Let me begin with where we started. The target was the ribosomal protein bS18-alanine N-acetyltransferase from an actinomycetote, an enzyme that acetylates the N-terminal alanine of a ribosomal protein. The binder was a 93-residue minibinder. Everything here, the structures and the verdicts alike, came out of a computer; none of it was measured at the bench.

The target sequence, possibly one domain of the protein: MMITYRNLTLVDAIAIFELEKEIFGKHAWTLAQVKEELSGSRRLYLGALDDENIVGYAGIAANGESADIHNVAVHGNYRRQGIARRLIARLERWAKDQGAQFALLEMRVGNDEALPLYRSLGYQEISQRKDYYAPGIDAIVMKKELARDGHDS

The starting binder: MTEDEAREKLEKSEEFKQLYEILKEFARKHGIEDAEEIIEGLDGSLDGAISLIRFIQKQPNAKELVKELEGKLTPKRRKLYEYLKNMRYRDRI

Predicted starting complex, target first:
């Protein structure tokens, strides 16, 4: 299976919306929310494609010295193939090119699916936010410093 | 309690339902861009409320709109509104 990667724009909004429904069901973003995410300034949305079909996507926004990963989603039939890793790596490279010195993300406390992945990618917990997703549903904030090419001295 | 259960509990509360109806009526009254699409897809949901708040805050005249909206809220609903302003959509990582 050959997966290709490309930037997503507003022309991809319907395809992303359809994938959202397949992955998240009743919790999927609406088309308006998808369009808002794709059209925001200083951000990258990246798709993973099997032939012409978007099977995963991820987004990041740059904000000065930091960049925030907004979401990472991969269709269930395409999990465990390193797609999320490759999406995240490409987002991080883009963030470095934008001048970001570190990447941030939030996930719910107890997200046992995502936590090992981000730890293996060098992310570390730096704080928590109470009731961030709902009352009693806290977030952990994770951070990774984006390496510079050997310019220490 | 799971994220789904906690969010559903909030969505079913009377305070949230009343706040959501205020947001919906406000967005319609002021012709907030894309609000009808949010309402059609997320009516009565926590993410719908968060989206409506964000879309109101993005308007060119947001300062005036937010002041008017906050003037329609009881102290209890104001507290919930402030909480929703700082919430994220559900965990997507």
């Amino acid at each position: 299976m050959m997966i290709t990667y490309r930037n997503l724009t507003l022309v991809d909004a319907i395809a992303i919306f359809e994938l959202e429904k397949e992955i998240f069901g009743k919790h999927a973003w609406t088309l308006a929310q998808v369009k808002e995410e794709l059209s925001g300034s200083r951000r990258l949305y990246l798709g993973a494609l099997d032939d012409e079909n978007i099977v995963g996507y991820a987004g990041i926004a740059a904000n000065g010295e930091s960049a925030d990963i907004h979401n990472v989603a991969v269709h269930g039939n395409y999990r465990r193939q390193g797609i999320a890793r490759r999406l995240i790596a490409r987002l991080e490279r883009w963030a470095k090119d934008q001048g970001a010195q570190f990447a941030l993300l939030e996930m719910r406390v107890g997200n046992d699916e995502a936590l090992p992945l981000y730890r293996s990618l060098g992310y570390q917990e730096i704080s928590q936010r109470k009731d961030y997703y709902a009352p009693g549903i806290d977030a952990i904030v994770m951070k990774k410093e984006l390496a510079r090419d050997g310019h220490d001295s | 309690m799971t994220e789904d259960e906690a969010r559903e509990k909030l969505e079913k509360s009377e305070e949230f339902k009343q706040l959501y109806e205020i947001l919906k009526e406000f967005a319609r009254k002021h012709g907030i861009e894309d609000a009808e699409e949010i309402i059609e897809g997320l009516d009565g949901s926590l993410d719908g409320a968060i989206s409506l708040i964000r879309f109101i805050q993005k308007q060119p005249n947001a300062k005036e709109l937010v002041k008017e909206l906050e003037g329609k809220l009881t102290p209890k609903r104001r507290k919930l509104y402030e909480y929703l302003k700082n919430m994220r959509y559900r965990d997507r990582i």

In the modelled complex, the binder touched the target in three places. Its first helix lay along the target's loop from Asp131 to Ile137: binder Glu3 packed against Tyr133 and Ile137, Arg7 hydrogen-bonded to the backbone of Tyr133, and Leu10 sat on Pro135. Asp4, on the same helix, reached His27. In the middle of the chain, binder Glu37, Leu42, Phe55 and Lys58 met the target around Thr30, Ala32 and Glu36, with Lys58 in a salt bridge to Glu36.

The third contact was the binder's C-terminal tail, residues 87 to 93. Arg92 stood out: it formed a salt bridge with target Glu20, packed on Phe24, Trp29 and Asn71, and paired backbone to backbone with Val72. Next to it, Asp91 made a salt bridge with Arg108, and Ile93 packed on Asn71, Met107 and Tyr118.

Each mutant was built on the best design so far, which I'll call the parent. A mutant predicted to do better became the next parent; otherwise the parent stayed.

## E37I and L46Q

The first mutant carried E37I on helix 3 and L46Q on helix 4. The pair was predicted to impair binding, so the parent stayed. Glu37 had packed on target Ala32 and hydrogen-bonded to its backbone. Isoleucine kept the packing but, having no polar side chain, lost the hydrogen bond. Gln46 gained one to the backbone of Tyr133, where Leu46 had made no steady contact. One plausible reading is that the new bond did not make up for the lost one, though the edits were never separated.

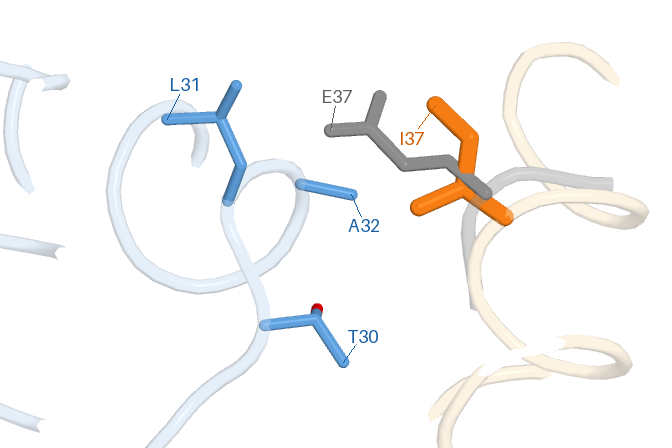
Close-up of E37I near target residues Thr30, Leu31 and Ala32, with the old side chain in gray, the new one in orange and the target's residues in blue. Dashes in these pictures mark polar contacts in a single prediction; a bond that most other predictions lack is treated as absent in the text.

## E3F and I93R

Next came E3F on helix 1 and I93R at the very end of the tail. According to the prediction, this mutant bound the target about as well as the parent, which was kept. Phe3 still packed on Tyr133 and Ile137 and added Arg108. Ile93 had packed on Asn71, Met107 and Tyr118; Arg93 left them for Ile23 and Phe24, and its positive charge ended up close to the target's own Arg79. Gains and losses may simply have cancelled out.

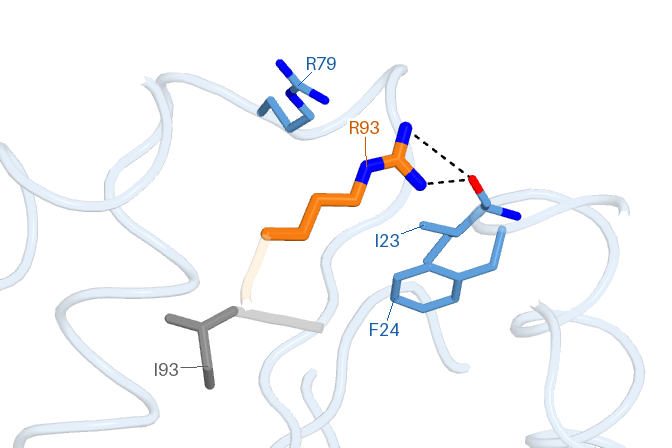
Close-up of I93R with target residues Ile23, Phe24 and Arg79, the old binder laid onto the new pose.

## L42Y and R90M

Here the edits were L42Y on helix 3 and R90M in the tail. From what the model said, they likely had no real effect on binding, and the parent stayed. Tyr42 kept the packing on target Thr30 and added hydrogen bonds to the backbone of Ala28 and Trp29. Met90 still packed on His27 but could not keep arginine's hydrogen bond to it. Meanwhile, the nearby Ile93 lost its backbone hydrogen bond to Asn111, which may have offset what tyrosine gained.

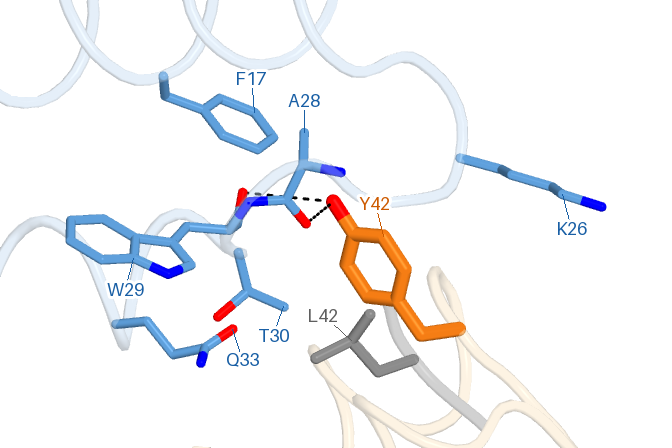
Close-up of L42Y with target residues Phe17, Lys26, Ala28, Trp29, Thr30 and Gln33.

## L42K, R90L and R92K

This mutant had three edits: L42K, R90L and R92K. As far as binding the target went, the set was predicted to be strongly detrimental, and the parent stayed. The model could not settle on a placement it trusted, so there were no new contacts to read. In the parent, Leu42 packed on Thr30, Arg90 bonded to His27, and Arg92 held Glu20. Lysine at 92 kept the positive charge, so loss of charge there cannot be the explanation. With three edits together, none could be singled out.

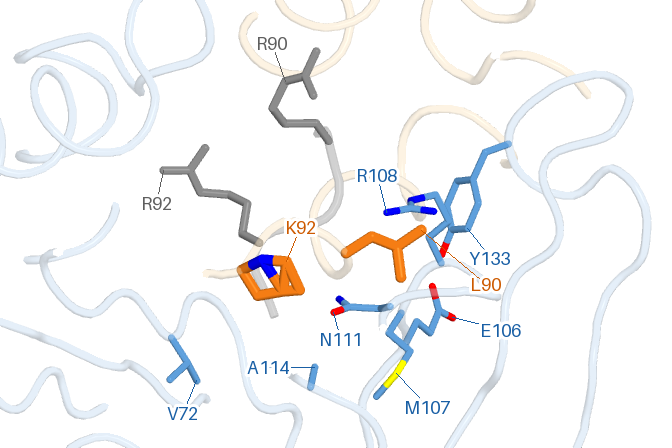
Close-up of R92K and R90L with target residues Val72, Glu106, Met107, Arg108, Asn111, Ala114 and Tyr133.

## E3K and R92G

Then E3K and R92G. Together, these edits within the binding region of the binder were predicted to disfavor binding to the target, and by a wide margin. The parent stayed. Once more the modelled complex was too uncertain to interpret. Glycine has no side chain, so it could not replace Arg92's salt bridge to Glu20 or its packing on Phe24 and Trp29. That probably hurt, but E3K also reversed a charge on helix 1, and its share remained unknown.

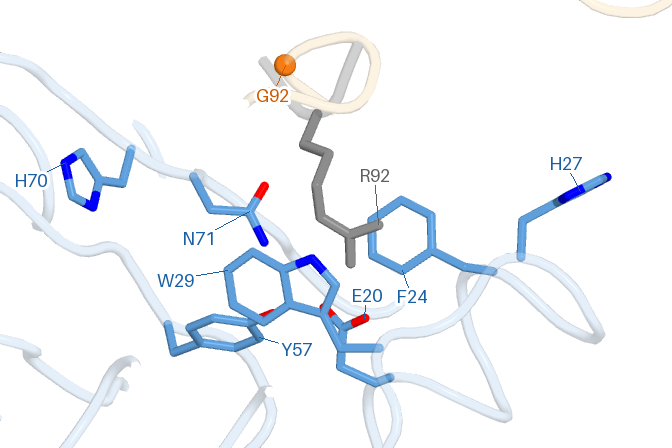
Close-up of R92G with target residues Glu20, Phe24, His27, Trp29, Tyr57, His70 and Asn71.

## D4E, R88A and R90L

The next mutant combined D4E on helix 1 with R88A and R90L in the tail. The combination was predicted to bind better than the parent, and it became the new one. The binder shifted on the target. Glu4 traded Asp4's hydrogen bond to His27 for a salt bridge with Lys26, while still packing on His27. Ala88 gave up its contacts with Tyr132 and Tyr133 for a backbone hydrogen bond to Trp29, and Leu90 packed on Arg108 and Tyr133. The new charge pairing with Lys26 may have helped, but no mutant isolated it. Note that R90L had also been part of the earlier triple that fared so badly.

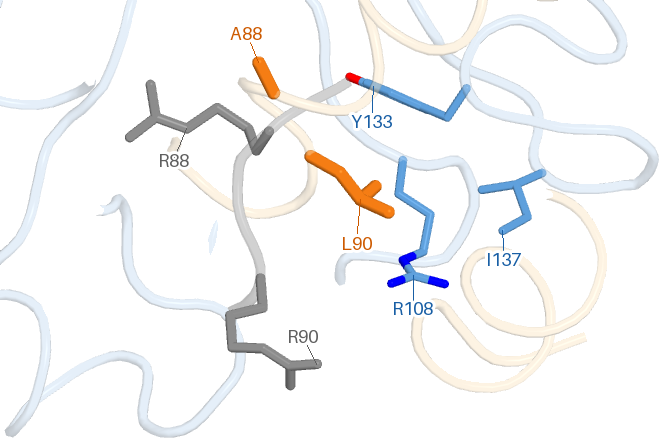
Close-up of R88A and R90L with target residues Arg108, Tyr133 and Ile137, the old binder laid onto the new pose.

## Q18E and D91R

After that came Q18E on helix 2 and D91R in the tail. According to the prediction, this mutant bound the target better than its parent, and it was carried forward. Residue 18 touched nothing steadily before or after. Asp91 had held target Arg108 in a salt bridge; Arg91 instead packed on His70 and hydrogen-bonded to it. The pose shifted again, and binder Glu3 took over the salt bridge with Arg108. That handover may be why losing Asp91 did no predicted harm. In the new pose, Leu90 lay among Trp29, Gln33, Glu36 and Glu37.

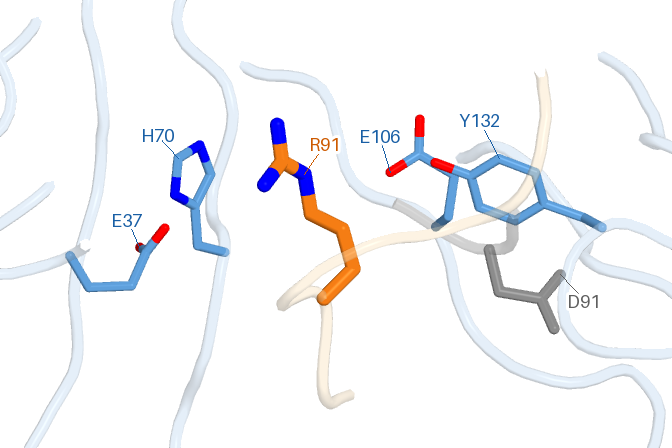
Close-up of D91R with target residues Glu37, His70, Glu106 and Tyr132, the old binder laid onto the new pose.

## M1L and L90M

M1L sat at the start of the chain and L90M in the tail. From what the model said, the two likely diminished binding, and severely; the parent stayed. Residue 1 only grazed Ile137 in either form. Leu90 had packed on Trp29, Gln33, Glu36 and Glu37, whereas Met90 kept only glancing contact with His27 and Trp29. Arg92 also lost its backbone pairing with His70. Both side chains at 90 are greasy, so the trouble may have been one of fit, although M1L was there too.

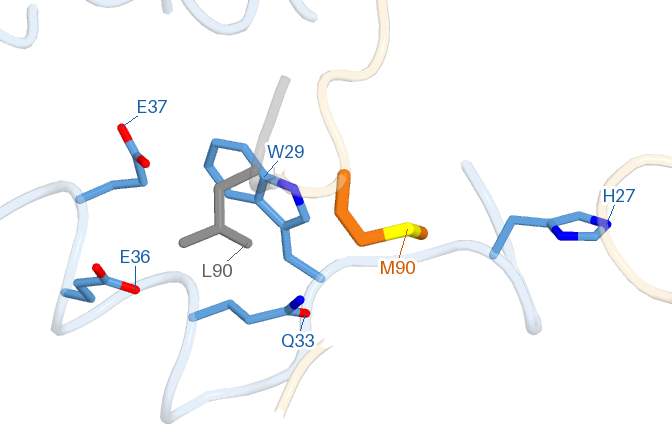
Close-up of L90M with target residues His27, Trp29, Gln33, Glu36 and Glu37.

## E3V, Y89R and L90V

Three edits again: E3V, Y89R and L90V. As far as binding the target went, they were predicted to be strongly detrimental, so the parent stayed. The pose was too doubtful to describe. In the parent, Glu3 paired with Arg108, Tyr89 hydrogen-bonded to Glu36, and Leu90 filled the patch by Trp29. Uncharged valine could not have kept Glu3's salt bridge, which is one likely cost among several.

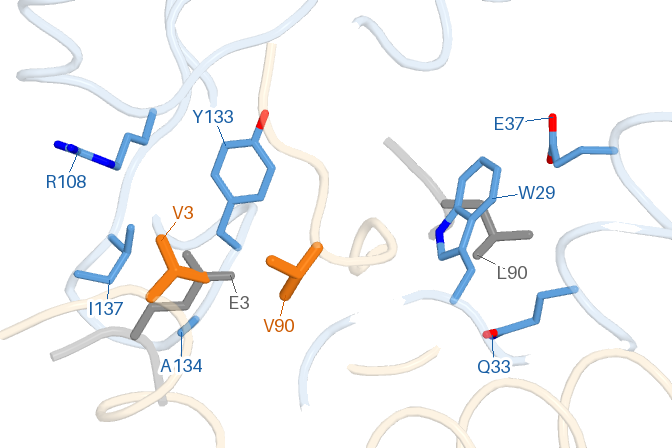
Close-up of E3V and L90V with target residues Trp29, Gln33, Glu37, Arg108, Tyr133, Ala134 and Ile137.

## A88R and R92W

This mutant put arginine back at 88, as in the starting design, and tryptophan at 92. The pair, within the binding region of the binder, was predicted to disfavor binding to the target heavily. The parent stayed, and the model offered no dependable pose. Arg92 had by then added a hydrogen bond to the backbone of His27 to its salt bridge with Glu20. Tryptophan is big and aromatic but carries no charge to meet Glu20, a probable loss, with A88R's part unresolved.

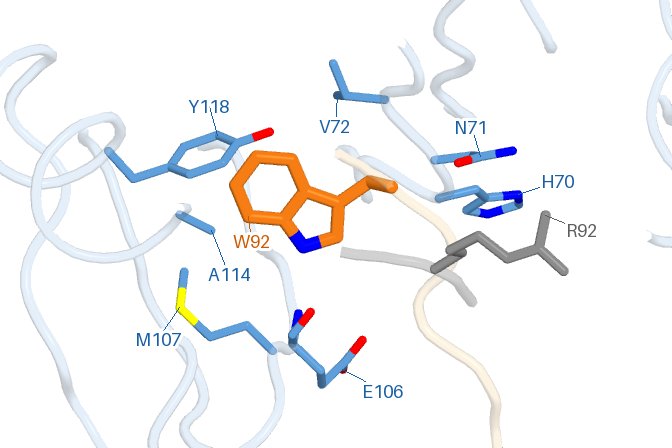
Close-up of R92W with target residues His70, Asn71, Val72, Glu106, Met107, Ala114 and Tyr118, the variant laid onto the earlier design's pose.

## E4W and R92F

Next were E4W and R92F, two aromatic residues in place of charged ones. They were predicted to impair binding badly, and the parent stayed. No trustworthy placement emerged. The parent's Glu4 paired with target Lys26 and its Arg92 with Glu20. Neither tryptophan nor phenylalanine can form a salt bridge, so both charge pairings were presumably lost.

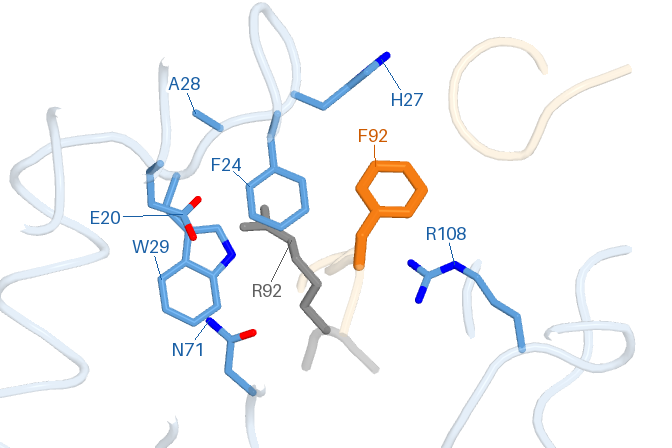
Close-up of R92F with target residues Glu20, Phe24, His27, Ala28, Trp29, Asn71 and Arg108, the variant laid onto the earlier design's pose.

## D34N and S51G

D34N lay in a loop and S51G on helix 4. According to the prediction, the mutant carrying them bound the target better than the parent, and it took over as parent. Neither position touched the target steadily, before or after. The changes showed up elsewhere: Phe55 packed on Glu36, Arg92 paired backbone to backbone with Val72, and Ile93 packed on Asn71. The contacts don't say how two remote edits brought that about.

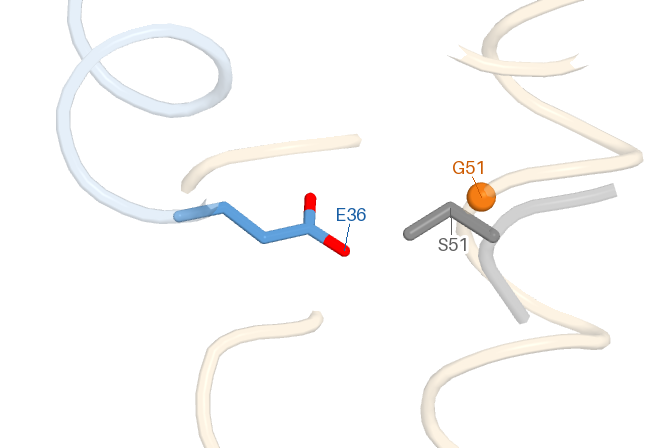
Close-up of S51G with target residue Glu36.

## E4D and L90R

This mutant returned two positions to their starting residues, with E4D and L90R. From what the model said, that likely diminished binding, by a large margin, and the parent stayed. Asp4 swapped the salt bridge with Lys26 for a hydrogen bond to His27. Arg90 formed a salt bridge with Glu36 and kept packing on Gln33, but lost Trp29 and Glu37. Next door, Arg91 let go of His70. A new charge pairing at 90 apparently didn't repay those losses.

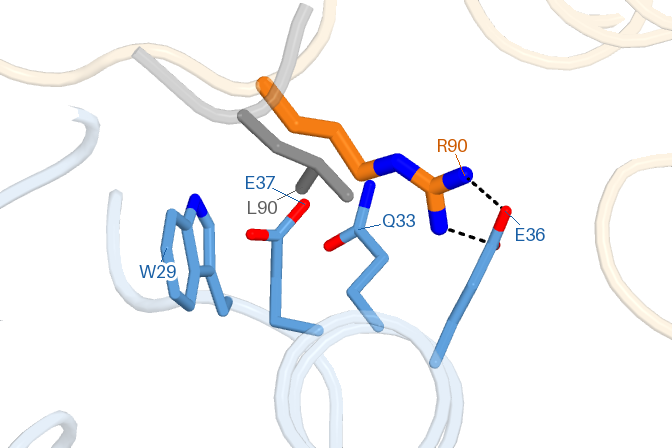
Close-up of L90R with target residues Trp29, Gln33, Glu36 and Glu37.

## E3D and L90S

E3D kept the charge on helix 1, while L90S put a small polar residue in the tail. As far as binding the target went, the pair was predicted to be strongly detrimental, and the parent stayed. The model gave no reliable pose. Serine is much smaller than leucine and could hardly cover Trp29, Gln33, Glu36 and Glu37 as Leu90 had, which may account for part of the drop.

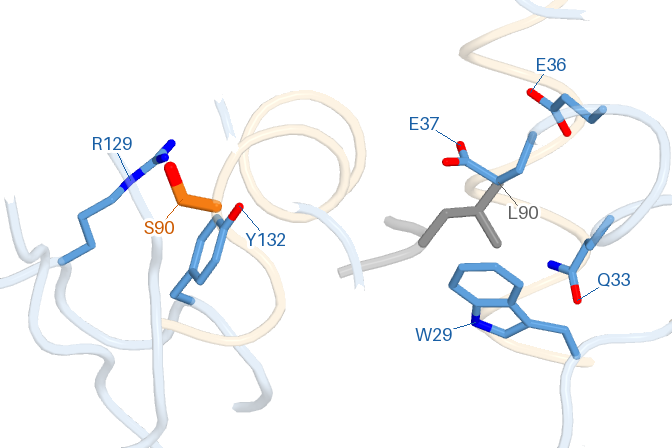
Close-up of L90S with target residues Trp29, Gln33, Glu36, Glu37, Arg129 and Tyr132, the variant laid onto the earlier design's pose.

## E37I and K58R

E37I came back, this time with K58R on helix 4. Within the binding region of the binder, these edits were predicted to disfavor binding to the target by a wide margin, and the parent stayed. Yet Arg58 kept the salt bridge with Glu36, and residue 37 merely brushed Ala32 in either form. The one visible loss was Leu42's packing on Thr30, which seems too little to explain so large a drop.

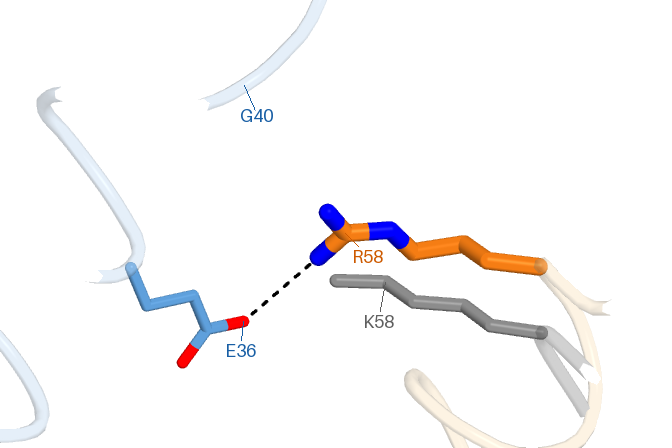
Close-up of K58R with target residues Glu36 and Gly40.

## D47N and F55H

Then D47N and F55H, both on helix 4. They were predicted to impair binding, and by a lot; the parent stayed. Residue 47 grazed Gln33 before and after. Phe55 had packed on Glu36, and His55 made a hydrogen bond to it instead. Farther off, Ile93 lost its packing on Ile69 and Leu105. Histidine is smaller and more polar than phenylalanine, which may have mattered, but the link to Ile93 was not clear.

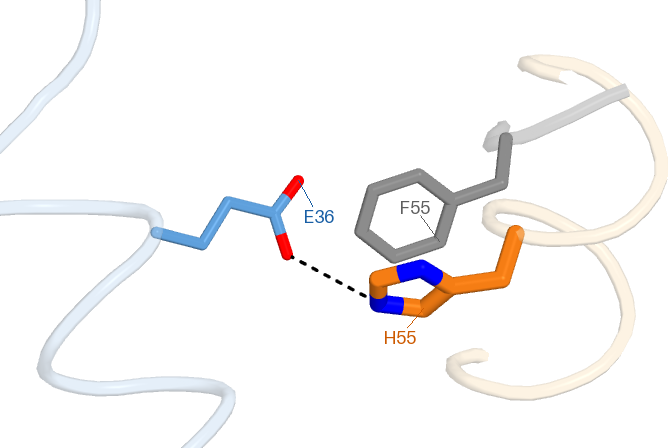
Close-up of F55H with target residue Glu36.

## E3D, E37Y and L90D

Here E3D returned alongside E37Y and L90D. According to the prediction, this mutant bound the target far worse than the parent, which stayed in place. The binder shifted. Asp3 kept the salt bridge with Arg108 but not the packing on Ile137. Asp90 swung to Arg108 and Tyr133, leaving the patch around Trp29. Glu4 lost Lys26, and Arg7 lost the backbone of Tyr133. A charged aspartate probably suited that patch poorly, though three edits shared the result.

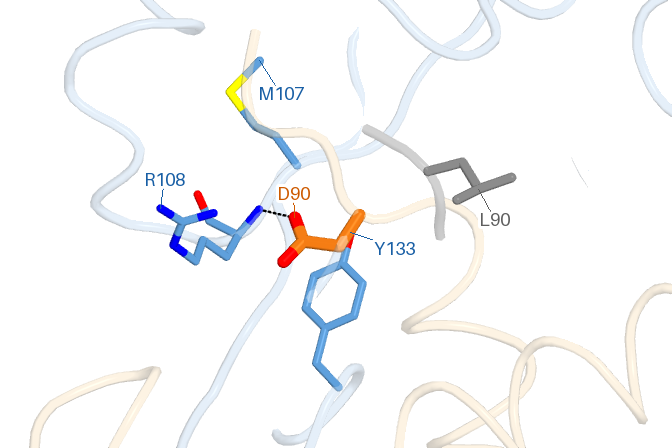
Close-up of L90D with target residues Met107, Arg108 and Tyr133, the old binder laid onto the new pose.

## Y83K, M87Q and R92E

This mutant carried Y83K on helix 6, with M87Q and R92E in the tail. From what the model said, the three likely diminished binding severely, and the parent stayed. The pose could not be trusted. Tyr83 had packed on target Asp131 and hydrogen-bonded to its backbone, while Met87 made only light contact. Glutamate at 92 would have set a negative charge where arginine had met the negative Glu20, so repulsion was a likely contributor.

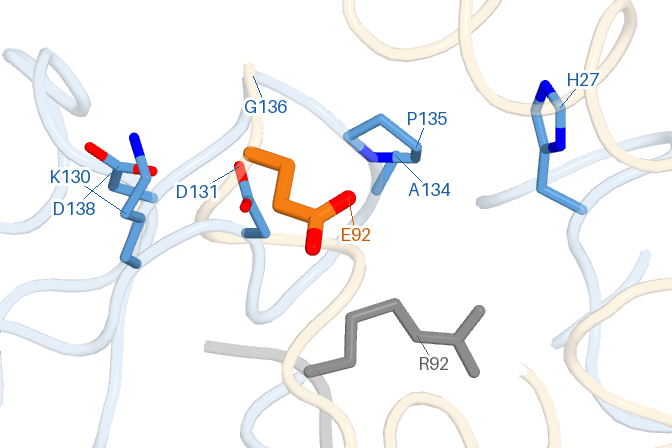
Close-up of R92E with target residues His27, Lys130, Asp131, Ala134, Pro135, Gly136 and Asp138, the variant laid onto the earlier design's pose.

## Where it ended

The best design overall was the mutant that added D34N and S51G. It was predicted to bind far better than the starting design, from which it differed by D4E, Q18E, D34N, S51G, R88A, R90L and D91R.

The final binder: MTEEEAREKLEKSEEFKELYEILKEFARKHGIENAEEIIEGLDGSLDGAIGLIRFIQKQPNAKELVKELEGKLTPKRRKLYEYLKNMAYLRRI

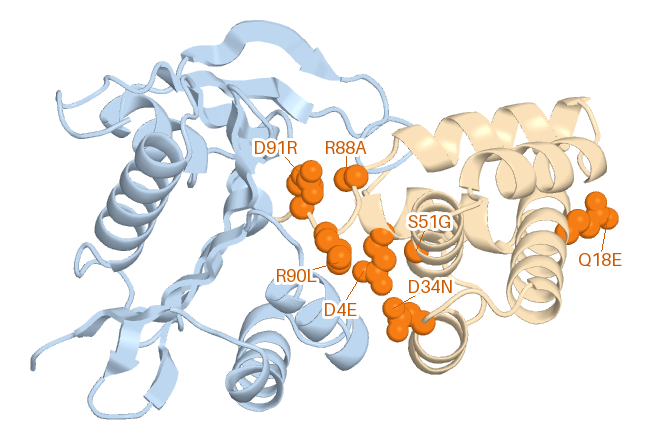
The whole final complex, target in pale blue and binder in pale orange, with the side chains that differ from the start as orange spheres.

So what did this target want, as far as the predictions went? Above all, they favored arginine at binder position 92, where it met Glu20, Phe24 and Trp29. Lysine, glycine, tryptophan, phenylalanine and glutamate all appeared there in mutants predicted to fall far behind, always with other edits, so the case was strong but not airtight.

At 90, leucine against Trp29, Gln33, Glu36 and Glu37 was favored once the pose had settled. Methionine, valine, arginine, serine and aspartate all came with large predicted losses there. Context mattered, though: methionine had looked neutral in the starting design, and leucine itself had appeared in one early mutant that was predicted to do far worse.

On helix 1, the predictions favored acidic residues: Glu3 facing Arg108 and Ile137, and Glu4 facing Lys26. Phenylalanine at 3 was tolerated early on, but lysine, valine and aspartate there all came in mutants with large predicted losses. At 91, arginine facing His70 was part of a predicted gain. Ile93 in its greasy pocket stayed to the end, though arginine there had once cost little.

In the middle of the binder, the predictions gave reason to keep Glu37, Phe55 and Lys58, even where the contacts didn't explain why. Position 42 accepted leucine or tyrosine; lysine appeared only in a mutant predicted to do far worse. The things to avoid, then, were replacing the arginine at 92, putting small or charged residues at 90 in the settled pose, and assuming that a preserved salt bridge meant preserved binding.